# Mutating a minibinder against a dTTP/UTP pyrophosphatase

The target was a dTTP/UTP pyrophosphatase from Bacteroidota, possibly just one domain of it.

Target sequence: MKLLLGSNSPRRNELLAQMGYTFKKVAIDCDEAFDIEMPATEVAEYLARQKSNAYITLQKNELLITADTVVISNNTILNKPQNRDEAFQMLSQLSNATHLVQTGFCLRTLEKTISSECITEVTVHVLSPEEIYFYIDKYKPYDKAGAYGIQEWFGLAKVKHLKGCYFNVVGLPCSAIHKRLKDDYGV

Starting binder: SLAEEYYRQIKAVSRDQKALTREFKAAKKAGDRVKARAVFRQMLFNVVLAERLLDLNYEASQLE

In silico complex, binder last:
Amino acid sequence: MKLLLGSNSPRRNELLAQMGYTFKKVAIDCDEAFDIEMPATEVAEYLARQKSNAYITLQKNELLITADTVVISNNTILNKPQNRDEAFQMLSQLSNATHLVQTGFCLRTLEKTISSECITEVTVHVLSPEEIYFYIDKYKPYDKAGAYGIQEWFGLAKVKHLKGCYFNVVGLPCSAIHKRLKDDYGV
Amino acid sequence: SLAEEYYRQIKAVSRDQKALTREFKAAKKAGDRVKARAVFRQMLFNVVLAERLLDLNYEASQLE
Repeated sequence: MKLLLGSNSPRRNELLAQMGYTFKKVAIDCDEAFDIEMPATEVAEYLARQKSNAYITLQKNELLITADTVVISNNTILNKPQNRDEAFQMLSQLSNATHLVQTGFCLRTLEKTISSECITEVTVHVLSPEEIYFYIDKYKPYDKAGAYGIQEWFGLAKVKHLKGCYFNVVGLPCSAIHKRLKDDYGV
Repeated sequence: SLAEEYYRQIKAVSRDQKALTREFKAAKKAGDRVKARAVFRQMLFNVVLAERLLDLNYEASQLE
């Protein structure tokens, strides 16, 4: 079985490699979009399926892995912030609250497709305005959903509690994917 | 062949999904919520259709 990773995320690439898998990265030609009326908890799995379907050159004995991760706060999705003010607003919303990090993933061969999701609850300490600006200005989290990365100062200093998979918050629900690869595909 | 026909349909759905995604983003930017919603529902249908065509393509290839 030849594993293909259909993701441009360096974090997903690193995580899959650290699990001991040998795989090839493939490009997915897919624009990501969803309507605000779609329930927030359905978006990540939908996007992972859409990415999988965009790869139309899958061959015999290949297995394609696609994934999408969203940050959900107050039943709305926090995308990547476009500027400093938006990042501040997002981090202010996450302060002293619990939010969800949800990854949808899709595992596809020519014989079968499965998709599923993984949710981690992340509880955050109070963030002062000074702490928020310090984090934004130093780490520039404009490439991160919800304006933070769990492996940075934010995760070290301000994450109070995680319920669920830590690696899901990093970018890939490693244990869930490992289990499905073993159980459903014999990888 | 039937497998080749399903594969052609898969390619067509893939092209349609890309076009629908662009149309959806344009409608959202224009504030046309009615059009954006209608286009998004087509995008949802096409995800399911593509998955079904992939299954049919494989099943047909097993007969050839």

All structures and binding changes here were computed, not observed in an experiment.

## Around the target's Asn53 and Ile56

The first design put methionine in place of the binder's Ser14, which grazed the target's Ala54 and Ile56, and tryptophan in place of Arg33, which grazed target Ile36 and Glu37. Predicted binding dropped sharply. The model could not place the binder reliably, leaving no contacts to explain the loss or assign it to either mutation.

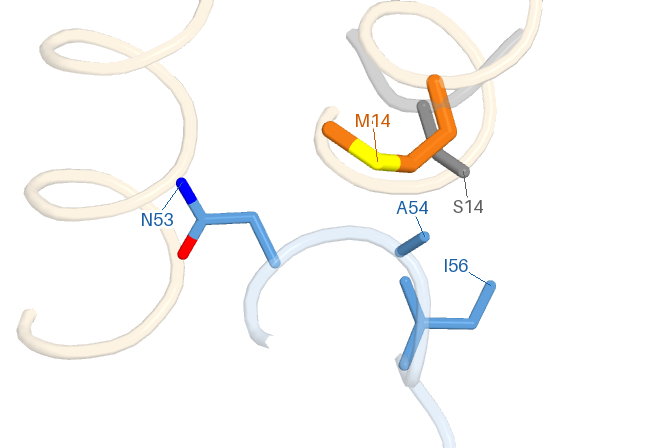
Methionine (orange) in place of Ser14 (gray), with target Asn53, Ala54 and Ile56 (blue). Only one of the repeated predictions is pictured each time, with dashes for its possible hydrogen bonds; the description keeps to bonds found in a majority of the models.

Next came methionine in place of Ala50, which rested against the target's Asn53. Here's the deal with this variant: it was predicted to bind much better, and it became the working design. Met50 still lay against Asn53, while binder Val47 lost contact with target Gln50. A longer, flexible side chain may have covered Asn53 more fully, though the contacts alone didn't explain so large a gain.

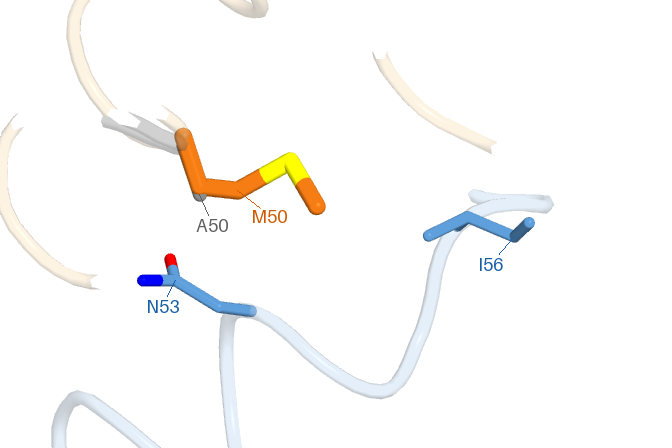
Methionine in place of Ala50, with target Asn53 and Ile56.

The following design had histidine in place of Ser14, which brushed target Ile56, and lysine in place of Leu44, which leaned on target Tyr46. With these aboard, predicted affinity rose, and both were carried forward. His14 settled against target Ala54 and Ile56, and Lys44 reached both Met38 and Tyr46, although binder Arg33 lost a salt bridge to target Glu37. Both new side chains probably covered more surface, lysine through its hydrocarbon stem, but their shares couldn't be separated.

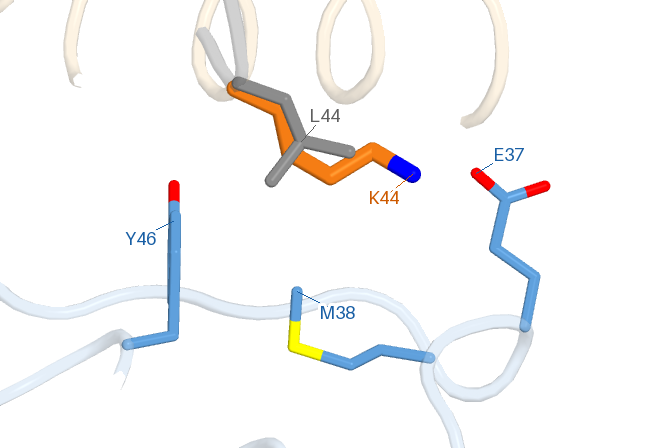
Lysine in place of Leu44, with target Glu37, Met38 and Tyr46.

## The target's Asp31 and Glu111 loops

Then came tyrosine in place of Thr21, which touched target Asp31, and glutamate in place of Val48, which skimmed target Arg49. Per the model, binding moved downward from the working design. Tyr21 added contact with target Ala33, while Glu48 formed no salt bridge with Arg49. Binder Arg41 also paired with target Glu37, and binder Met43 met Ala33. These added contacts didn't account for the decline.

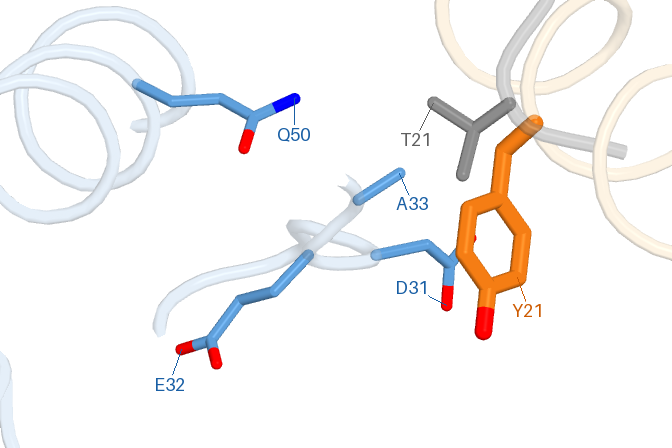
Tyrosine in place of Thr21, with target Asp31, Glu32, Ala33 and Gln50.

Another design used leucine in place of Lys11, which only brushed target Ile56, and glutamine in place of Tyr58, which lay against target Leu110 and Glu111 and hydrogen-bonded to the latter. Computed binding fell steeply. Leu11 stayed marginal, Gln58 held on to Leu110 alone, and binder Tyr7 lost its hydrogen bond to the backbone of target Ile56. A looser hold on the Glu111 loop was plausibly part of the cost.

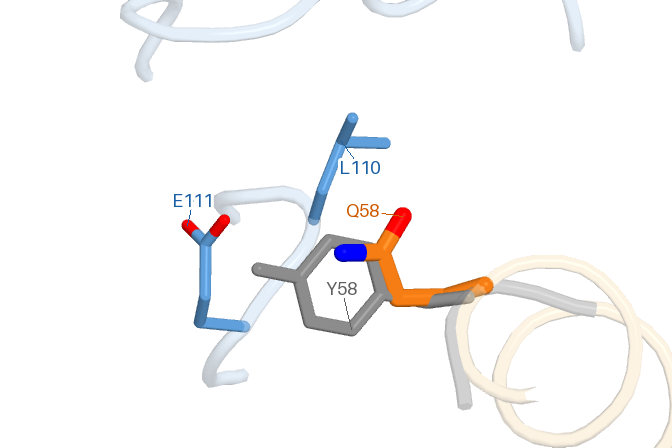
Glutamine in place of Tyr58, with target Leu110 and Glu111.

Glutamine in place of Tyr58 was then tested alone, changing the same contacts with target Leu110 and Glu111. This variant was predicted to bind worse than the working design. Gln58 touched Leu110 and even kept a hydrogen bond to Glu111, suggesting that the broad aromatic ring supplied something a hydrogen bond couldn't. The milder loss also implied that Leu11 had added to the previous one.

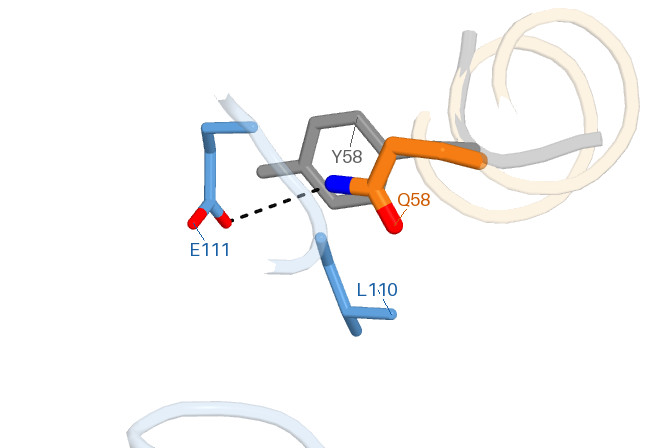
Glutamine in place of Tyr58 as the sole mutation, with target Leu110 and Glu111.

The next design had leucine in place of that same Tyr58, plus histidine in place of Arg37, which formed a salt bridge with target Glu37. With this pair, expected affinity fell a long way. Leu58 touched target Leu110 and Glu111 without the hydrogen bond, and His37 touched Glu37 without the salt bridge. Histidine is shorter than arginine and mostly uncharged, so it was probably a poor partner for glutamate, but either mutation could have dominated.

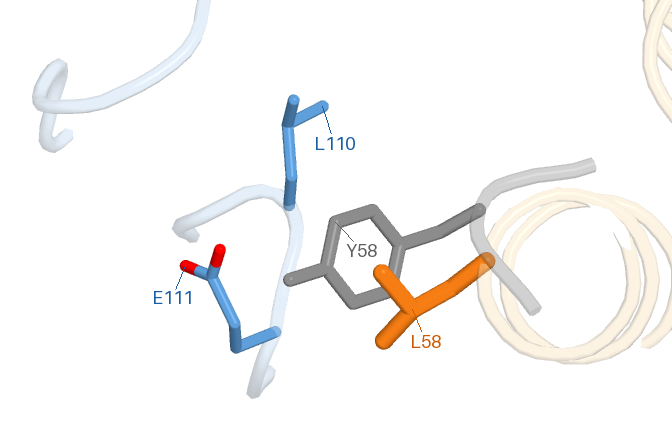
Leucine in place of Tyr58, with target Leu110 and Glu111.

## The patch from target Ala33 to Tyr46

One design combined tyrosine in place of both Phe24 and Phe40, threonine in place of Val47, and glutamate in place of Leu54. On the target, Phe24 had covered Ala33, Phe34 and Asp35, and Phe40 had covered Phe34, Asp35, Met38 and Tyr46. Val47 had lain against Tyr46, Arg49 and Gln50, with a backbone hydrogen bond to Asn53, while Leu54 grazed Asn53 and Arg108.

The model put binding far below the working design and found no trustworthy arrangement for the complex. Every mutation added polarity, which may have been costly where side chains were buried, but none was isolated.

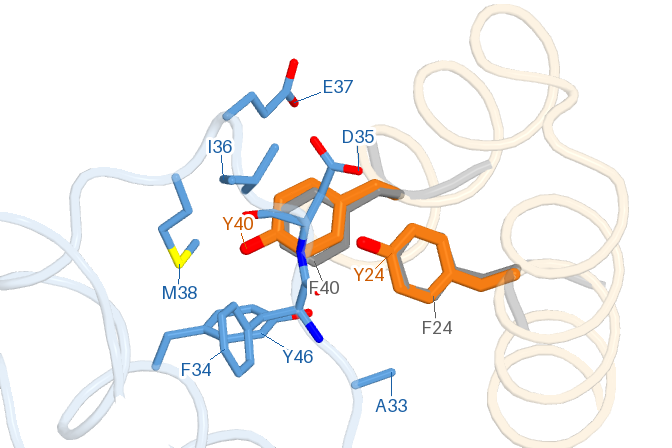
Tyrosine in place of Phe40 and Phe24, laid onto the earlier design's pose, with target residues Ala33 through Met38 and Tyr46.

Next were asparagine in place of His14, histidine in place of Phe24, leucine in place of Val48, and alanine in place of Met50. On the target side, His14 had touched Ala54 and Ile56, Phe24 had covered Ala33 through Asp35, Val48 had skimmed Arg49, and Met50 had met Asn53. Predicted binding stayed about level, and the working design was kept.

Asn14 made only light contact, His24 traded target Ala33 and Phe34 for a hydrogen bond to Asp35, Leu48 remained peripheral, and Ala50 still met Asn53. Elsewhere, binder Lys11, Arg41 and Leu54 gained contacts while Tyr7 and Lys18 lost some. Given methionine's earlier benefit, gains may have offset its removal, or that benefit depended on its surroundings.

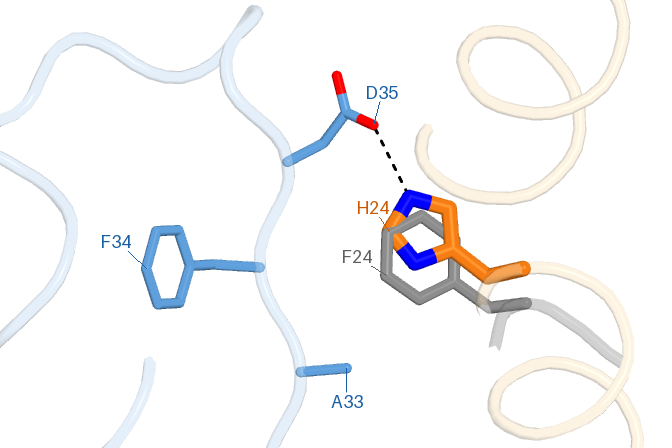
Histidine in place of Phe24, with target Ala33, Phe34 and Asp35.

Then came isoleucine in place of Tyr7, histidine in place of Phe40, leucine in place of Met43, and phenylalanine in place of Lys44. Tyr7 had hydrogen-bonded to the target's Ile56 backbone, Phe40 and Lys44 had shared target Met38 and Tyr46, and Met43 had brushed target Ala33, Tyr46 and Gln50. The verdict on this variant was much weaker predicted binding.

Ile7 had no lasting target contact, Leu43 stayed marginal, and Phe44 kept lysine's partners. His40 retained target Phe34 and Asp35, gaining a hydrogen bond to the Asp35 backbone, but let go of Met38 and Tyr46. Losing that hydrophobic contact was a plausible cause, though unproven amid the other mutations.

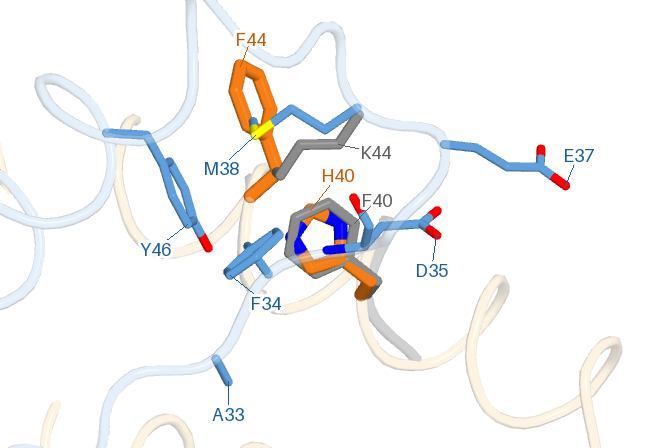
Histidine in place of Phe40 and phenylalanine in place of Lys44, with target residues including Phe34, Asp35, Met38 and Tyr46.

The following design carried methionine in place of Ile10, phenylalanine in place of Gln17, arginine in place of Lys18, and isoleucine in place of Phe24. Ile10 had touched target Ile56, Gln17 had grazed target Tyr46 and Gln50, Lys18 had paired with target Asp29, and Phe24 had covered target Ala33 through Asp35. So changed, the binder lost much of its predicted affinity. Its placement was too uncertain for the contacts to identify a cause.

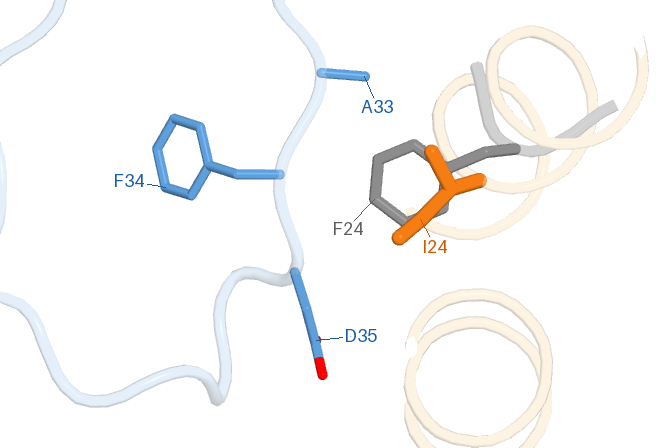
Isoleucine in place of Phe24, with target Ala33, Phe34 and Asp35.

Another design had glutamine in place of Phe40, which spanned target Phe34, Asp35, Met38 and Tyr46, and glutamate in place of Tyr58, which held target Leu110 and Glu111. Modelled binding moved far downward, and no dependable complex emerged. Removing both rings probably cost substantial contact, and Glu58 may have been repelled by target Glu111.

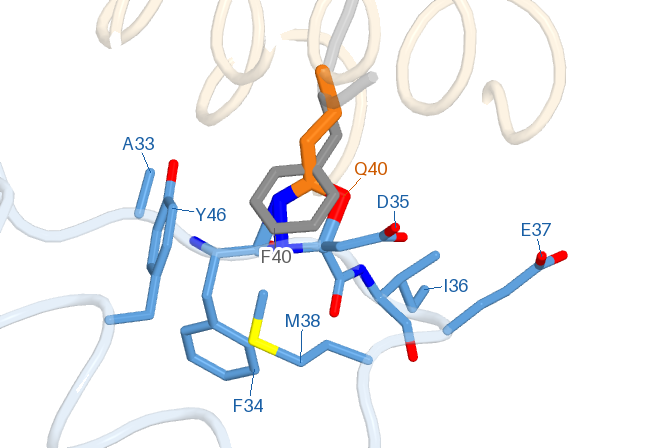
Glutamine in place of Phe40, with target residues Ala33 through Met38 and Tyr46.

## Along the target's Tyr46 to Asn53 helix

A single mutation put proline in place of Glu51, which formed a salt bridge with target Arg49. Predicted binding dropped heavily. Pro51 only skimmed target Arg49 and Asn53. The lost charge pair was a likely reason, and proline, lacking a backbone amide hydrogen, may also have distorted the binder's second helix here.

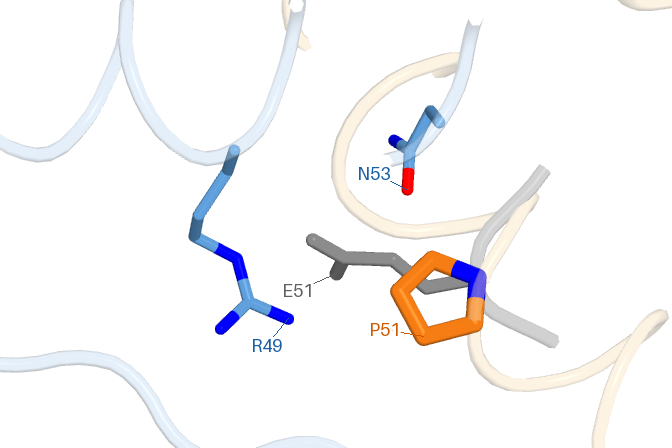
Proline in place of Glu51, with target Arg49 and Asn53.

Next came tyrosine in place of Met43, which brushed target Ala33, Tyr46 and Gln50, and isoleucine in place of Met50, which lay against target Asn53. This variant was expected to bind far worse. The model couldn't seat it convincingly, so crowding by the stiffer ring or branched side chain was only a guess.

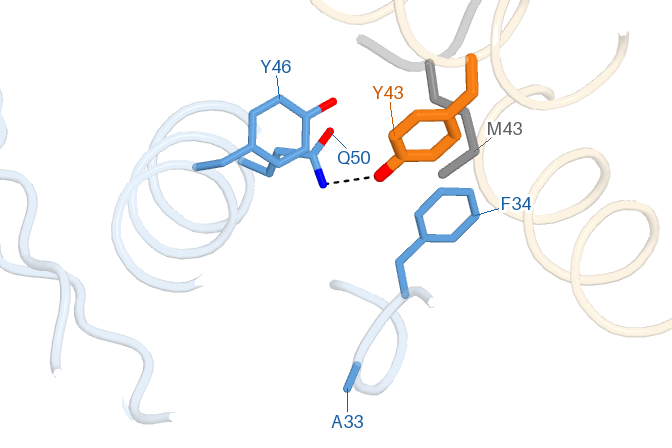
Tyrosine in place of Met43, with target Ala33, Phe34, Tyr46 and Gln50.

A further design used alanine in place of Glu4, arginine in place of Tyr7, proline in place of Val48, and phenylalanine in place of Leu54. Glu4 had no lasting target contact, and Tyr7 hydrogen-bonded to the target's Ile56 backbone. Val48 skimmed target Arg49, while Leu54 grazed target Asn53 and Arg108. With these mutations, predicted affinity rose, and all were kept.

Ala4 and Arg7 made no persistent target contact, Pro48 stayed peripheral, and binder Lys18 lost its close packing with target Asp29 but kept the salt bridge. Phe54 now sat firmly against Asn53 and Arg108. Its broader ring was the likeliest source of the gain, though it was never tested alone.

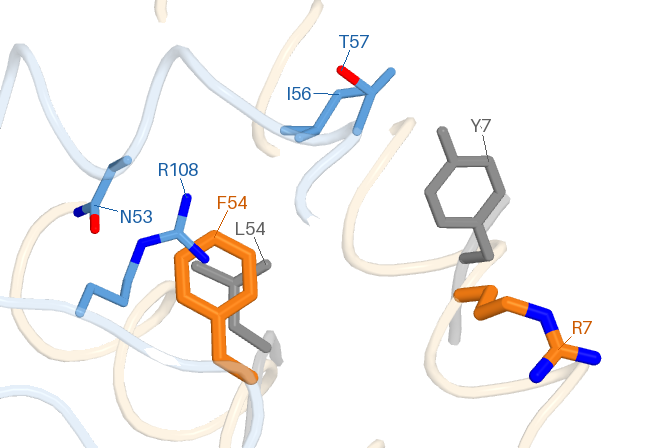
Phenylalanine in place of Leu54 and arginine in place of Tyr7, with target Asn53, Ile56, Thr57 and Arg108.

## The whole interface

That last design was the best overall, with a confidently modelled interface and much stronger predicted binding than the start. It carried Ala4, Arg7, His14, Lys44, Pro48, Met50 and Phe54.

Final binder: SLAAEYRRQIKAVHRDQKALTREFKAAKKAGDRVKARAVFRQMKFNVPLMERLFDLNYEASQLE

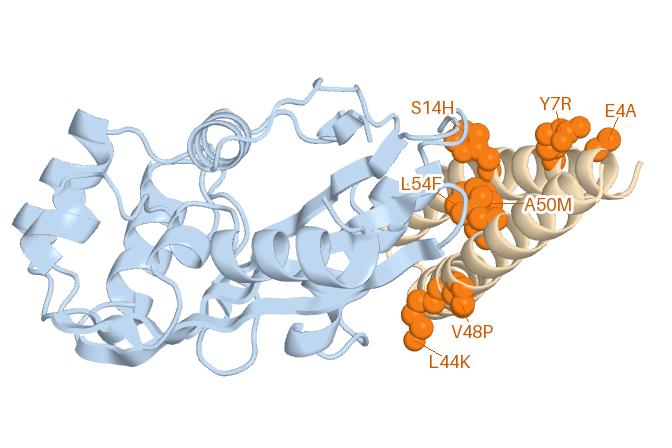
The final complex, with the target pale blue, the binder pale orange and side chains that differ from the start as orange spheres.

The predictions favored broad side chains along the binder's second helix: Phe40 over target Phe34, Met38 and Tyr46, Met50 and Phe54 around target Asn53, and Tyr58 against target Leu110 and Glu111. Lys44 and Val47 added cover at target Tyr46. On the first helix, Ile10 and His14 met target Ile56, and Phe24 covered Ala33 through Asp35, although histidine there was tolerated in one combination.

The favored design also matched charges, with binder Lys18 facing target Asp29, Lys25 facing Asp31, Arg37 and Arg41 facing Glu37, and Glu51 facing Arg49. Tyr7's hydrogen bond appeared dispensable.

The predictions argued most directly against glutamine at binder position 58 and proline at 51, even though proline was accommodated at 48. Polar replacements for Phe40 and loss of Arg37 also looked worth avoiding, but were only tested alongside other mutations.